Student: The target is a DUF3892 domain-containing protein from Methanobacterium: MSKWADYCISAVRYNNTGNHIEKVQVCEDYGKTLGNFEEWLRSNVISSLDNNKTFVTILMNEGGSCSRGVDVHGVNVNGKKYIRTDEDQTTQDNLGDLPRF

The starting antibody Fv is: VH: EVQLVQSGAEVKKPGSSVKVSCKASGYNFKLFTISWVRQAPGQGLEWMGEITPIFGSTYYAQKFQGRVTITADESTSTAYMELSSLRSEDTAVYYCARAFPGYGSAIAYWGQGTLVTVSS VL: NFMLTQPHSVSESPGKTVTISCTRSSGDIRDNPVQWYQQRPGSAPTTVIYRNNERPSGVPDRFSGSIDSSSNSASLTISGLKTEDEADYYCQSRDNSFGSLVFGGGTKLTVL

Backbone model:
Amino acid sequence: MSKWADYCISAVRYNNTGNHIEKVQVCEDYGKTLGNFEEWLRSNVISSLDNNKTFVTILMNEGGSCSRGVDVHGVNVNGKKYIRTDEDQTTQDNLGDLPRF
Amino acid sequence: EVQLVQSGAEVKKPGSSVKVSCKASGYNFKLFTISWVRQAPGQGLEWMGEITPIFGSTYYAQKFQGRVTITADESTSTAYMELSSLRSEDTAVYYCARAFPGYGSAIAYWGQGTLVTVSS
Amino acid sequence: NFMLTQPHSVSESPGKTVTISCTRSSGDIRDNPVQWYQQRPGSAPTTVIYRNNERPSGVPDRFSGSIDSSSNSASLTISGLKTEDEADYYCQSRDNSFGSLVFGGGTKLTVL
């Protein structure tokens, strides 16, 4: 099985204003297997992106297995970095329709 | 096959509480978000809140904060919504609803609905 | 906080095409995928479109969804209209600011 990325994101928690990710559920992608999911702060994701680590979202299937979602990017807008699954130049984090926790 | 089977209709007095159950089957219960959505007679759909059982996390609509409690029992694959301090305006059909795999904002399956009537 | 605004009612003849709009009041319609639900009288809703334009299994391809960023809206289009399509239709999206699901006010489709 080929690796999808360095890390996989399965869930998201936004701050109260909804413009920034507060935390995510993240696991390491070992190729054949996934690591345990852990809570990561936004700053941990940004730091990993800054160190050229790659992230994808993952989709939980009905039977509890996972499949690859979409790429996660760091997008620079007005000198600030945002976490998005699209390339749009807005001033908000956006991981789409991932489950909330 | 995914199924969400809700408890039966209830008639309640103002000031009391109601607890509606939603028995899930056909999937791994803890992995999927369940929302509660109500519909007053002749009115639209109104989201009340949600739970994702594996995280134990809940979100509540601001309108219901302090009156609604959403819980899940993984051992029975059952979600619950309890609404307290009932008033006549709470008369509605209450639905549980399960998200799509990996798409927590999109509902894939709906329960059959539970009519709760609040009358004096 | 945003609202989703739908026309109160629409009508069209069998065999024709109808489009139901869903306009987001603030923020960008593209930020949160839009879902569409059909509700026949006396029944629970069912999902006809999710993620803007995806059909769940069993939903006929005459149901389609689209996004128009210039008008900040989503649309549900039903072609080859049948009498069984007579129902209420709700759009829905997520509001990240409160973690809420937001439903449009609903549109009554009458097939004349």
């Amino acid at each position: 099985m080929s690796k999808w990325a360095d890390y996989c994101i399965s869930a998201v928690r936004y701050n109260n204003t909804g413009n920034h990710i507060e935390k995510v559920q993240v696991c390491e992608d070992y190729g054949k297997t996934l690591g345990n999911f852990e809570e990561w702060l936004r700053s941990n994701v940004i730091s990993s992106l800054d160190n050229n680590k790659t992230f994808v979202t993952i989709l939980m299937n009905e039977g509890g297995s996972c499949s690859r979602g979409v790429d996660v990017h760091g997008v620079n807008v007005n000198g600030k970095k945002y976490i998005r699954t699209d390339e749009d130049q807005t001033t908000q984090d956006n991981l789409g329709d991932l489950p909330r926790f | 096959e995914v199924q969400l089977v809700q408890s039966g209709a209830e008639v309640k007095k103002p000031g009391s509480s109601v607890k509606v159950s939603c028995k899930a089957s056909g999937y791994n219960f803890k992995l999927f978000t369940i929302s509660w959505v109500r519909q007053a007679p002749g009115q639209g759909l109104e989201w009340m809140g949600e739970i994702t059982p594996i995280f134990g996390s809940t979100y509540y609509a601001q309108k219901f904060q302090g009156r609604v409690t959403i819980t899940a029992d993984e051992s029975t694959s059952t979600a619950y919504m309890e609404l307290s301090s009932l008033r006549s305006e709470d008369t509605a059909v209450y639905y549980c609803a399960r998200a799509f795999p990996g798409y927590g904002s999109a509902i894939a399956y709906w329960g059959q609905g539970t009519l709760v009537t609040v009358s004096s | 906080n945003f609202m989703l605004t739908q026309p109160h009612s629409v009508s069209e003849s069998p065999g024709k095409t109808v489009t139901i709009s869903c306009t987001r009041s603030s923020g960008d319609i593209r930020d949160n995928p839009v879902q569409w639900y059909q509700q026949r009288p006396g029944s629970a809703p069912t999902t006809v479109i999710y993620r803007n334009n995806e059909r769940p299994s069993g939903v006929p391809d005459r149901f389609s969804g689209s996004i128009d960023s210039s008008s900040n809206s989503a649309s549900l289009t039903i072609s080859g209209l049948k009498t069984e399509d007579e129902a209420d239709y709700y759009c829905q999206s997520r509001d990240n600011s409160f973690g809420s699901l937001v439903f449009g006010g609903g549109t009554k489709l009458t097939v004349l």

How does it sit?

Tutor: Structures and outcomes here are computed, not measured, with each effect drawn from comparing predicted interfaces. Numbering is sequential along each chain; binder residues are marked VH or VL, and unmarked ones are the target's.

VH Phe55 and VH Tyr59 lie against the target's terminal Phe101, while the third VL loop meets Tyr14, Thr17, Gly18 and Arg100. Salt bridges join VH Arg98 to Glu62, VL Arg51 to Asp97, and VL Asp31 to Arg84.

Student: What about phenylalanine in place of VH Pro101 and histidine in place of VL Asn96?

Tutor: The proline rests on Asn61 and Glu62; the asparagine touches Tyr14 and Gly18 and hydrogen-bonds to Arg100. This variant ranks far lower. No reliable pose emerges, perhaps because larger rings crowd these sites.

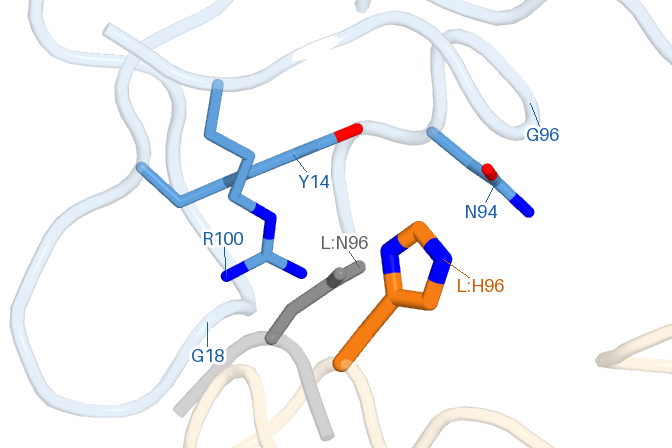
Histidine (orange) in place of VL Asn96 (gray), near target Tyr14, Gly18 and Arg100 (blue). In every panel, a dashed line is a polar contact in that particular model; the discussion ignores those that don't recur across predictions.

Student: Aspartate in place of VH Ser57, with leucine in place of VH Pro101?

Tutor: The serine contacts target Phe101, the proline Asn61 and Glu62. The calculation strongly disfavors the pair and leaves the pose uncertain. Proline may shape its loop, though neither of its replacements comes alone.

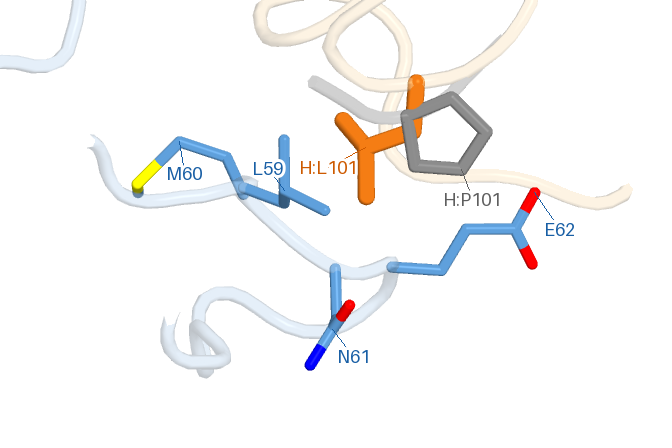
Leucine in place of VH Pro101, near target Asn61 and Glu62.

Student: Tyrosine in place of VL Pro33, and threonine in place of VL Ser97?

Tutor: The originals sit against Asp97 and Thr17, respectively. The change is predicted to be very damaging. Without a dependable structure, the cause stays open.

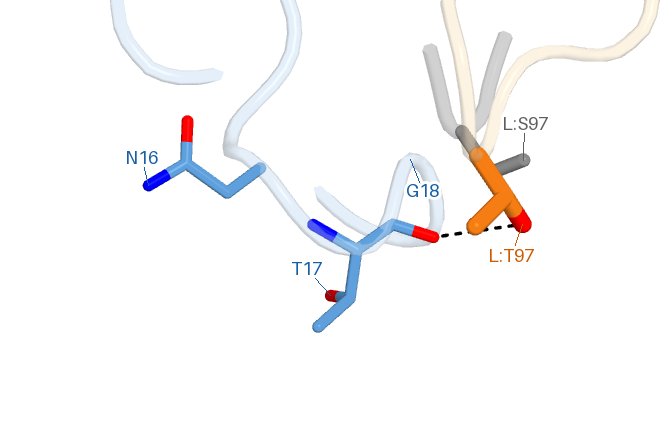
Threonine in place of VL Ser97, near target Asn16, Thr17 and Gly18.

Student: How about tyrosine in place of VH Asn28 and tryptophan in place of VH Thr52?

Tutor: The asparagine only grazes Glu62, and the threonine Arg100. The variant ranks much lower, with no trustworthy placement. Light contact need not mean room for an aromatic ring.

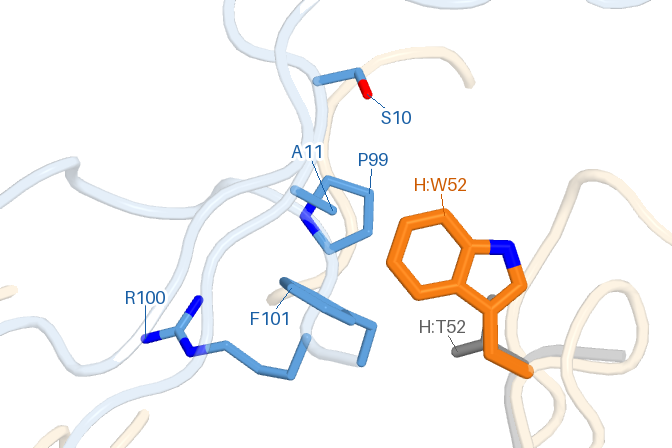
Tryptophan in place of VH Thr52, overlaid on the parent pose near target Arg100 and Phe101.

Student: And isoleucine in place of both VH Asn28 and VL Asp31?

Tutor: The asparagine brushes Glu62; the aspartate pairs with Arg84 and hydrogen-bonds to Gln92 and, through backbone, Asn94. This is favored by the calculation and becomes the parent sequence. VH Ile28 lies against Gly63, and VL Ile31 against Gln92, keeping the Asn94 bond. Added packing may outweigh the lost salt bridge, though either replacement could be responsible.

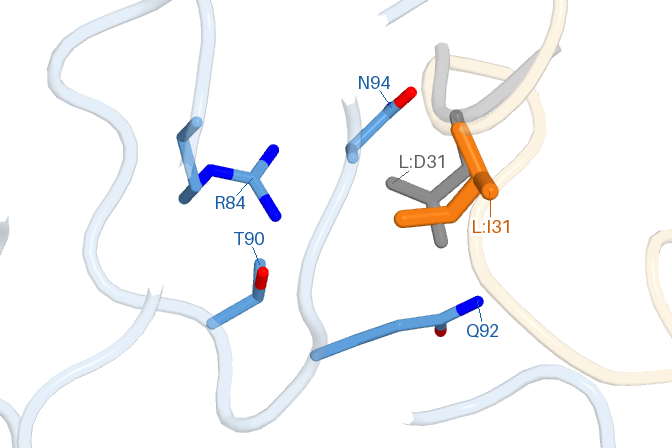
Isoleucine in place of VL Asp31, near target Arg84, Gln92 and Asn94.

Student: Leucine in place of VH Phe32, with asparagine in place of VH Arg98?

Tutor: Both originals engage Glu62, by packing and by charge. The pair is predicted to be tolerated, ranking about level, so the parent sequence stays. Neither new residue holds a steady contact, but backbone hydrogen bonds from VH Ile28 to Glu62 and VH Ala106 to Asp97 may compensate.

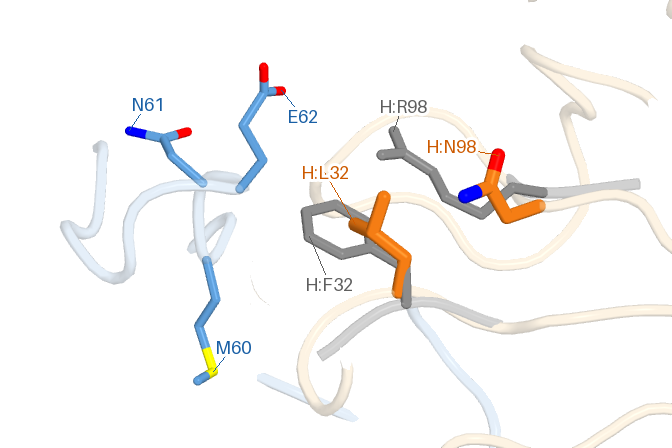
Leucine in place of VH Phe32 and asparagine in place of VH Arg98, near target Glu62.

Student: What if leucine in place of VH Phe32 accompanies aspartate in place of VL Gly99?

Tutor: The phenylalanine leans on Glu62; the glycine has no stable contact. This variant ranks higher and is carried forward. VL Asp99 forms a salt bridge with Arg100, VH Leu32 touches Glu62, and VH Tyr27, VH Ile28 and VH Arg98 gain contacts there. The new charge pair is a plausible cause, although the aspartate is never tested alone.

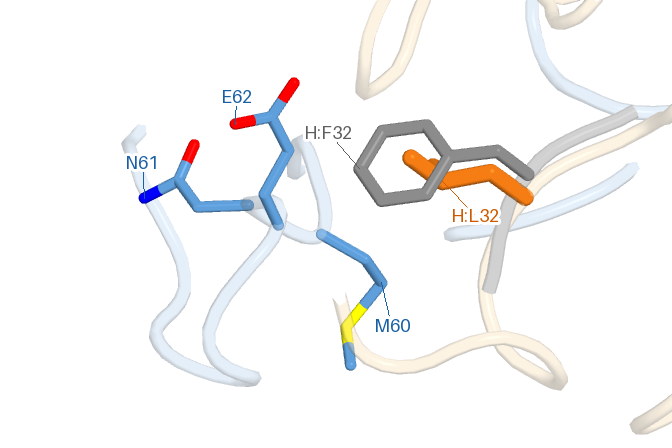
Leucine in place of VH Phe32, near target Met60, Asn61 and Glu62.

Student: Asparagine in place of VH Ser105, and tyrosine in place of VL Asn32?

Tutor: Both originals skim Asp97 and Arg100, the latter also Gly96. The result is computed to be highly unfavorable. Its pose is unresolved; space here may be tight.

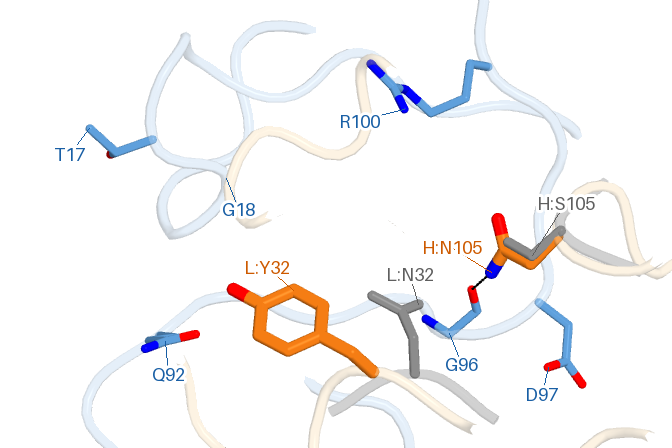
Asparagine in place of VH Ser105 and tyrosine in place of VL Asn32, near target Asp97 and Arg100.

Student: Threonine in place of VH Ile28, plus arginine in place of VL Ser97?

Tutor: The isoleucine meets Gly63 and shares a backbone hydrogen bond with Glu62; the serine touches Thr17 and bonds to Asn16's backbone. The variant ranks far lower. Threonine adds a bond to Glu62 but leaves Gly63, and VH Leu32 loses Glu62. Arginine retains Thr17, yet both it and VL Phe98 lose Asn16. These losses probably outweigh the gains.

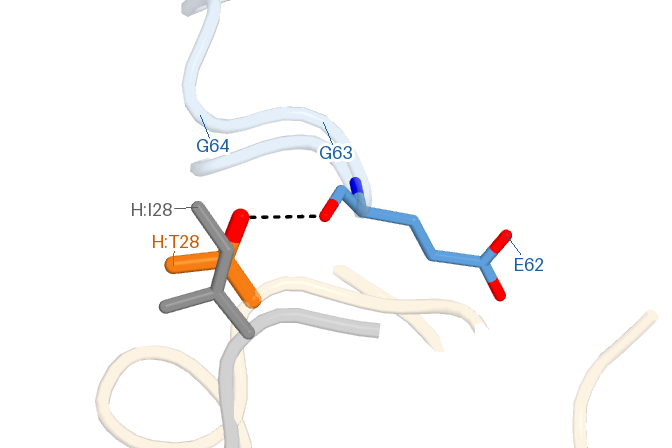
Threonine in place of VH Ile28, near target Glu62 and Gly63.

Student: What of histidine in place of VL Asn32 and tryptophan in place of VL Arg94?

Tutor: The asparagine lightly touches Gly96, Asp97 and Arg100; the arginine lies against Arg100 despite their like charges. The pair is heavily disfavored by the calculation. No convincing pose remains, possibly through crowding.

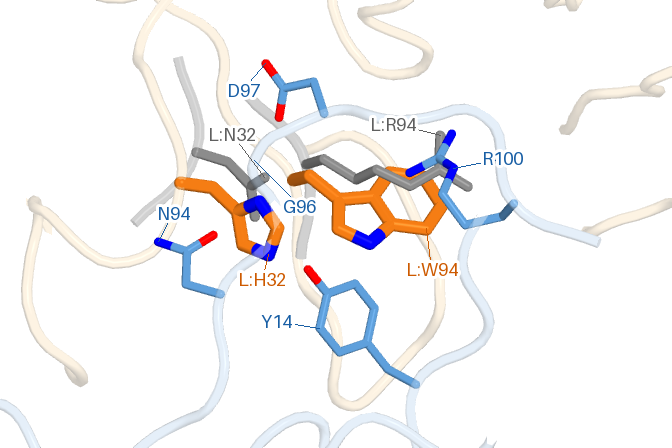
Histidine in place of VL Asn32 and tryptophan in place of VL Arg94, near target Asp97 and Arg100.

Student: Lysine in place of VH Tyr27, with glutamate in place of VL Arg94?

Tutor: The tyrosine contacts Glu62, the arginine Arg100. This is predicted to be severely damaging. Both new charges look complementary to the target, but there is no reliable pose to explain the result.

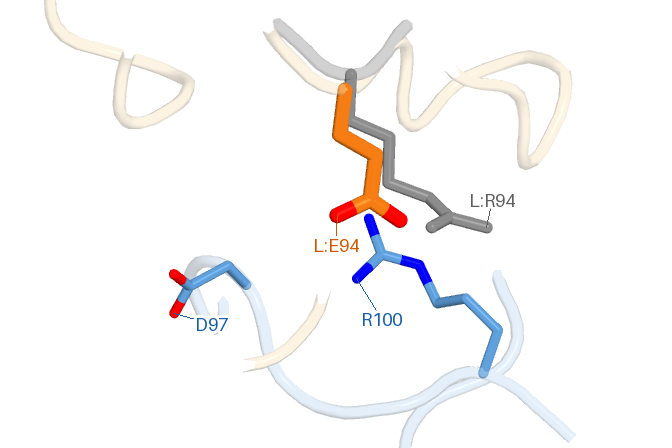
Glutamate in place of VL Arg94, overlaid on the parent pose near target Asp97 and Arg100.

Student: Tyrosine in place of both VL Arg30 and VL Arg94?

Tutor: The first just reaches Asp88, and the second adjoins Arg100. The variant ranks much lower. Its placement is too uncertain for contacts to say why.

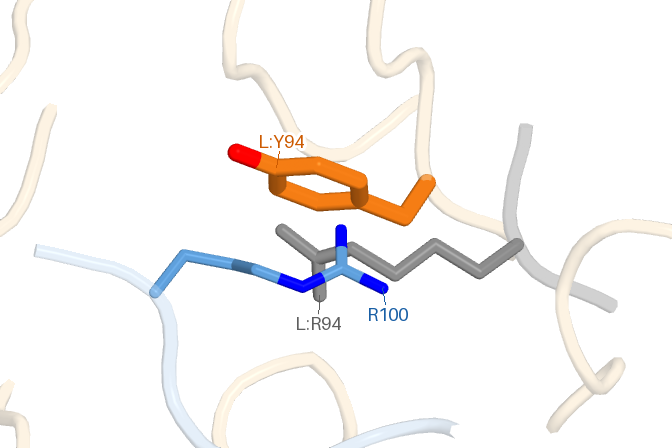
Tyrosine in place of VL Arg94, near target Arg100.

Student: Arginine in place of VH Tyr27, and aspartate in place of VH Arg98?

Tutor: Both originals press against Glu62, VH Arg98 with a salt bridge. The combination is computed to be very unfavorable and yields no credible pose. Neutral asparagine at VH 98 is tolerated in another pairing, so aspartate may repel Glu62, or losing the tyrosine may matter.

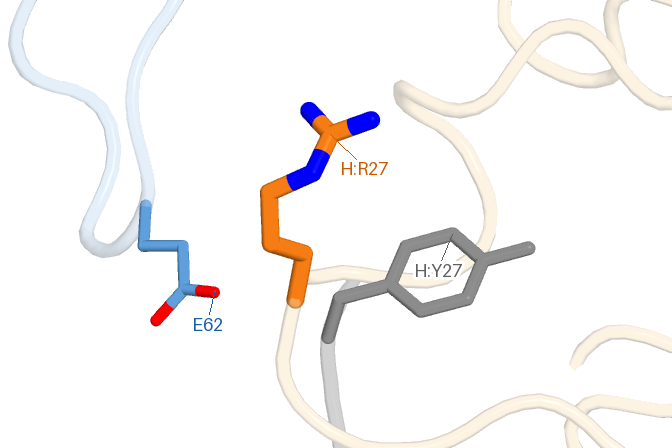
Arginine in place of VH Tyr27, near target Glu62.

Student: Tyrosine in place of VH Phe55, with asparagine in place of VL Arg51?

Tutor: The phenylalanine covers Ala11, Gln25 and Phe101; the arginine pairs with Asp97. The calculation favors this variant, making it the parent sequence. VH Tyr55 keeps the ring contacts and adds a hydrogen bond to Ser10. VL Asn51 has no steady partner, and VH Tyr103 loses Leu59. The added hydroxyl may explain the gain, but its effect is not isolated.

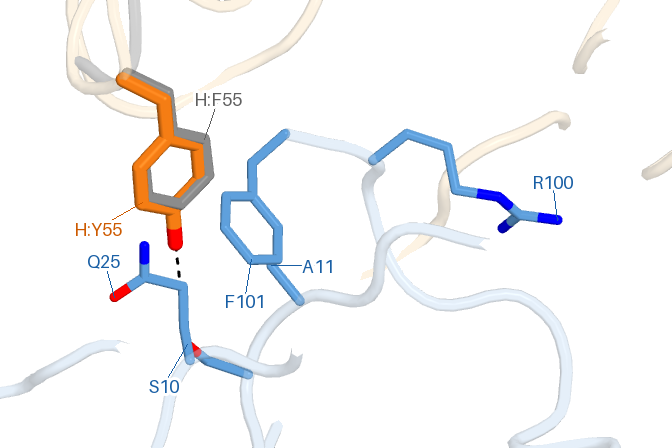
Tyrosine in place of VH Phe55, near target Ser10, Ala11, Gln25 and Phe101.

Student: Glycine in place of VL Arg30, and glutamine in place of VL Arg94?

Tutor: These arginines graze Asp88 and flank Arg100, respectively. The variant ranks far lower, without a settled pose. Every variant lacking VL Arg94 fares badly, suggesting that it supports packing or loop shape, though each carries a second replacement.

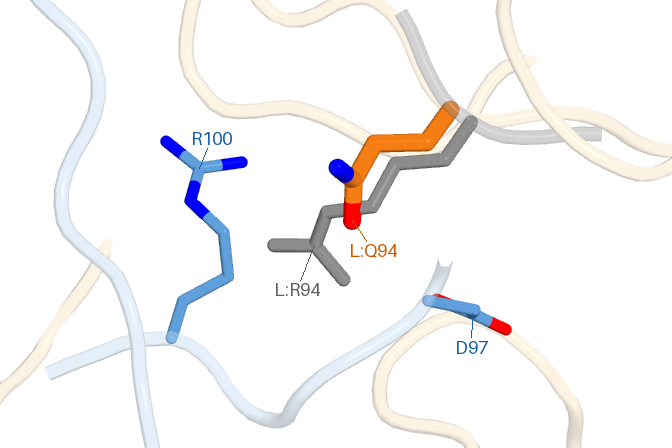
Glutamine in place of VL Arg94, near target Asp97 and Arg100.

Student: Glycine in place of VL Ile31, with asparagine in place of VL Asp99?

Tutor: The isoleucine touches Gln92 and bonds through backbone to Asn94; the aspartate pairs with Arg100. This is predicted to be highly damaging. Glycine keeps only the backbone bond, asparagine reduces the salt bridge to a hydrogen bond, and some contacts with Asn16, Glu62 and Asp97 disappear. Lost packing and lost charge may both contribute.

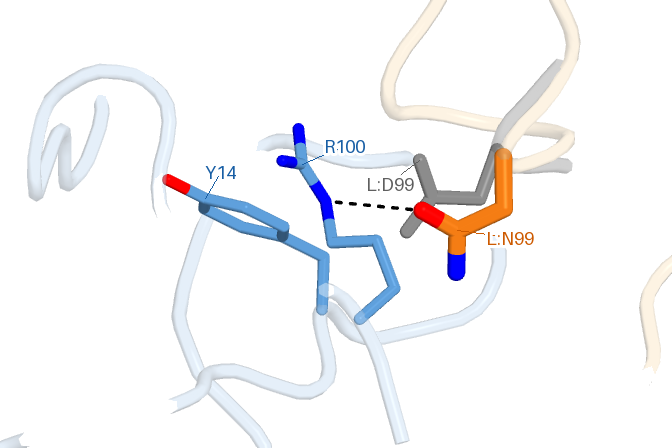
Asparagine in place of VL Asp99, near target Tyr14 and Arg100.

Student: Which design ranks highest overall?

Tutor: The one carrying Ile28, Leu32 and Tyr55 in VH and Ile31, Asn51 and Asp99 in VL. It ranks far above the start, with a confidently predicted interface: VH: EVQLVQSGAEVKKPGSSVKVSCKASGYIFKLLTISWVRQAPGQGLEWMGEITPIYGSTYYAQKFQGRVTITADESTSTAYMELSSLRSEDTAVYYCARAFPGYGSAIAYWGQGTLVTVSS VL: NFMLTQPHSVSESPGKTVTISCTRSSGDIRINPVQWYQQRPGSAPTTVIYNNNERPSGVPDRFSGSIDSSSNSASLTISGLKTEDEADYYCQSRDNSFDSLVFGGGTKLTVL

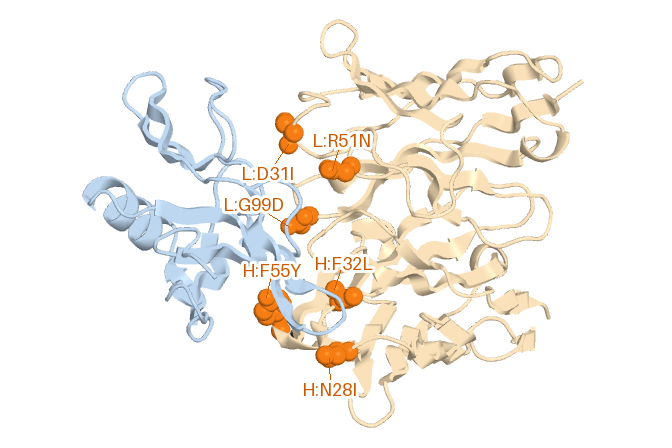
The final complex, with the target pale blue, the binder pale orange and side chains differing from the start as orange spheres.

Student: So what does this target want from a binder?

Tutor: Bearing in mind that the replacements come in pairs, the predictions favor aliphatic side chains at VH 28, VH 32 and VL 31, against Gly63, Glu62 and Gln92. They also favor tyrosine at VH 55, reaching Ser10 and Phe101, and aspartate at VL 99 opposite Arg100, while VL 51 can do without its salt bridge.

They support keeping VH Tyr27 and VH Pro101 beside Glu62, VL Ser97 beside Asn16, and VL Arg94 beside Arg100 despite the like charge. They argue against an acid at VH 98 and against bulkier side chains at the lightly touching positions around Asp97 and Arg100.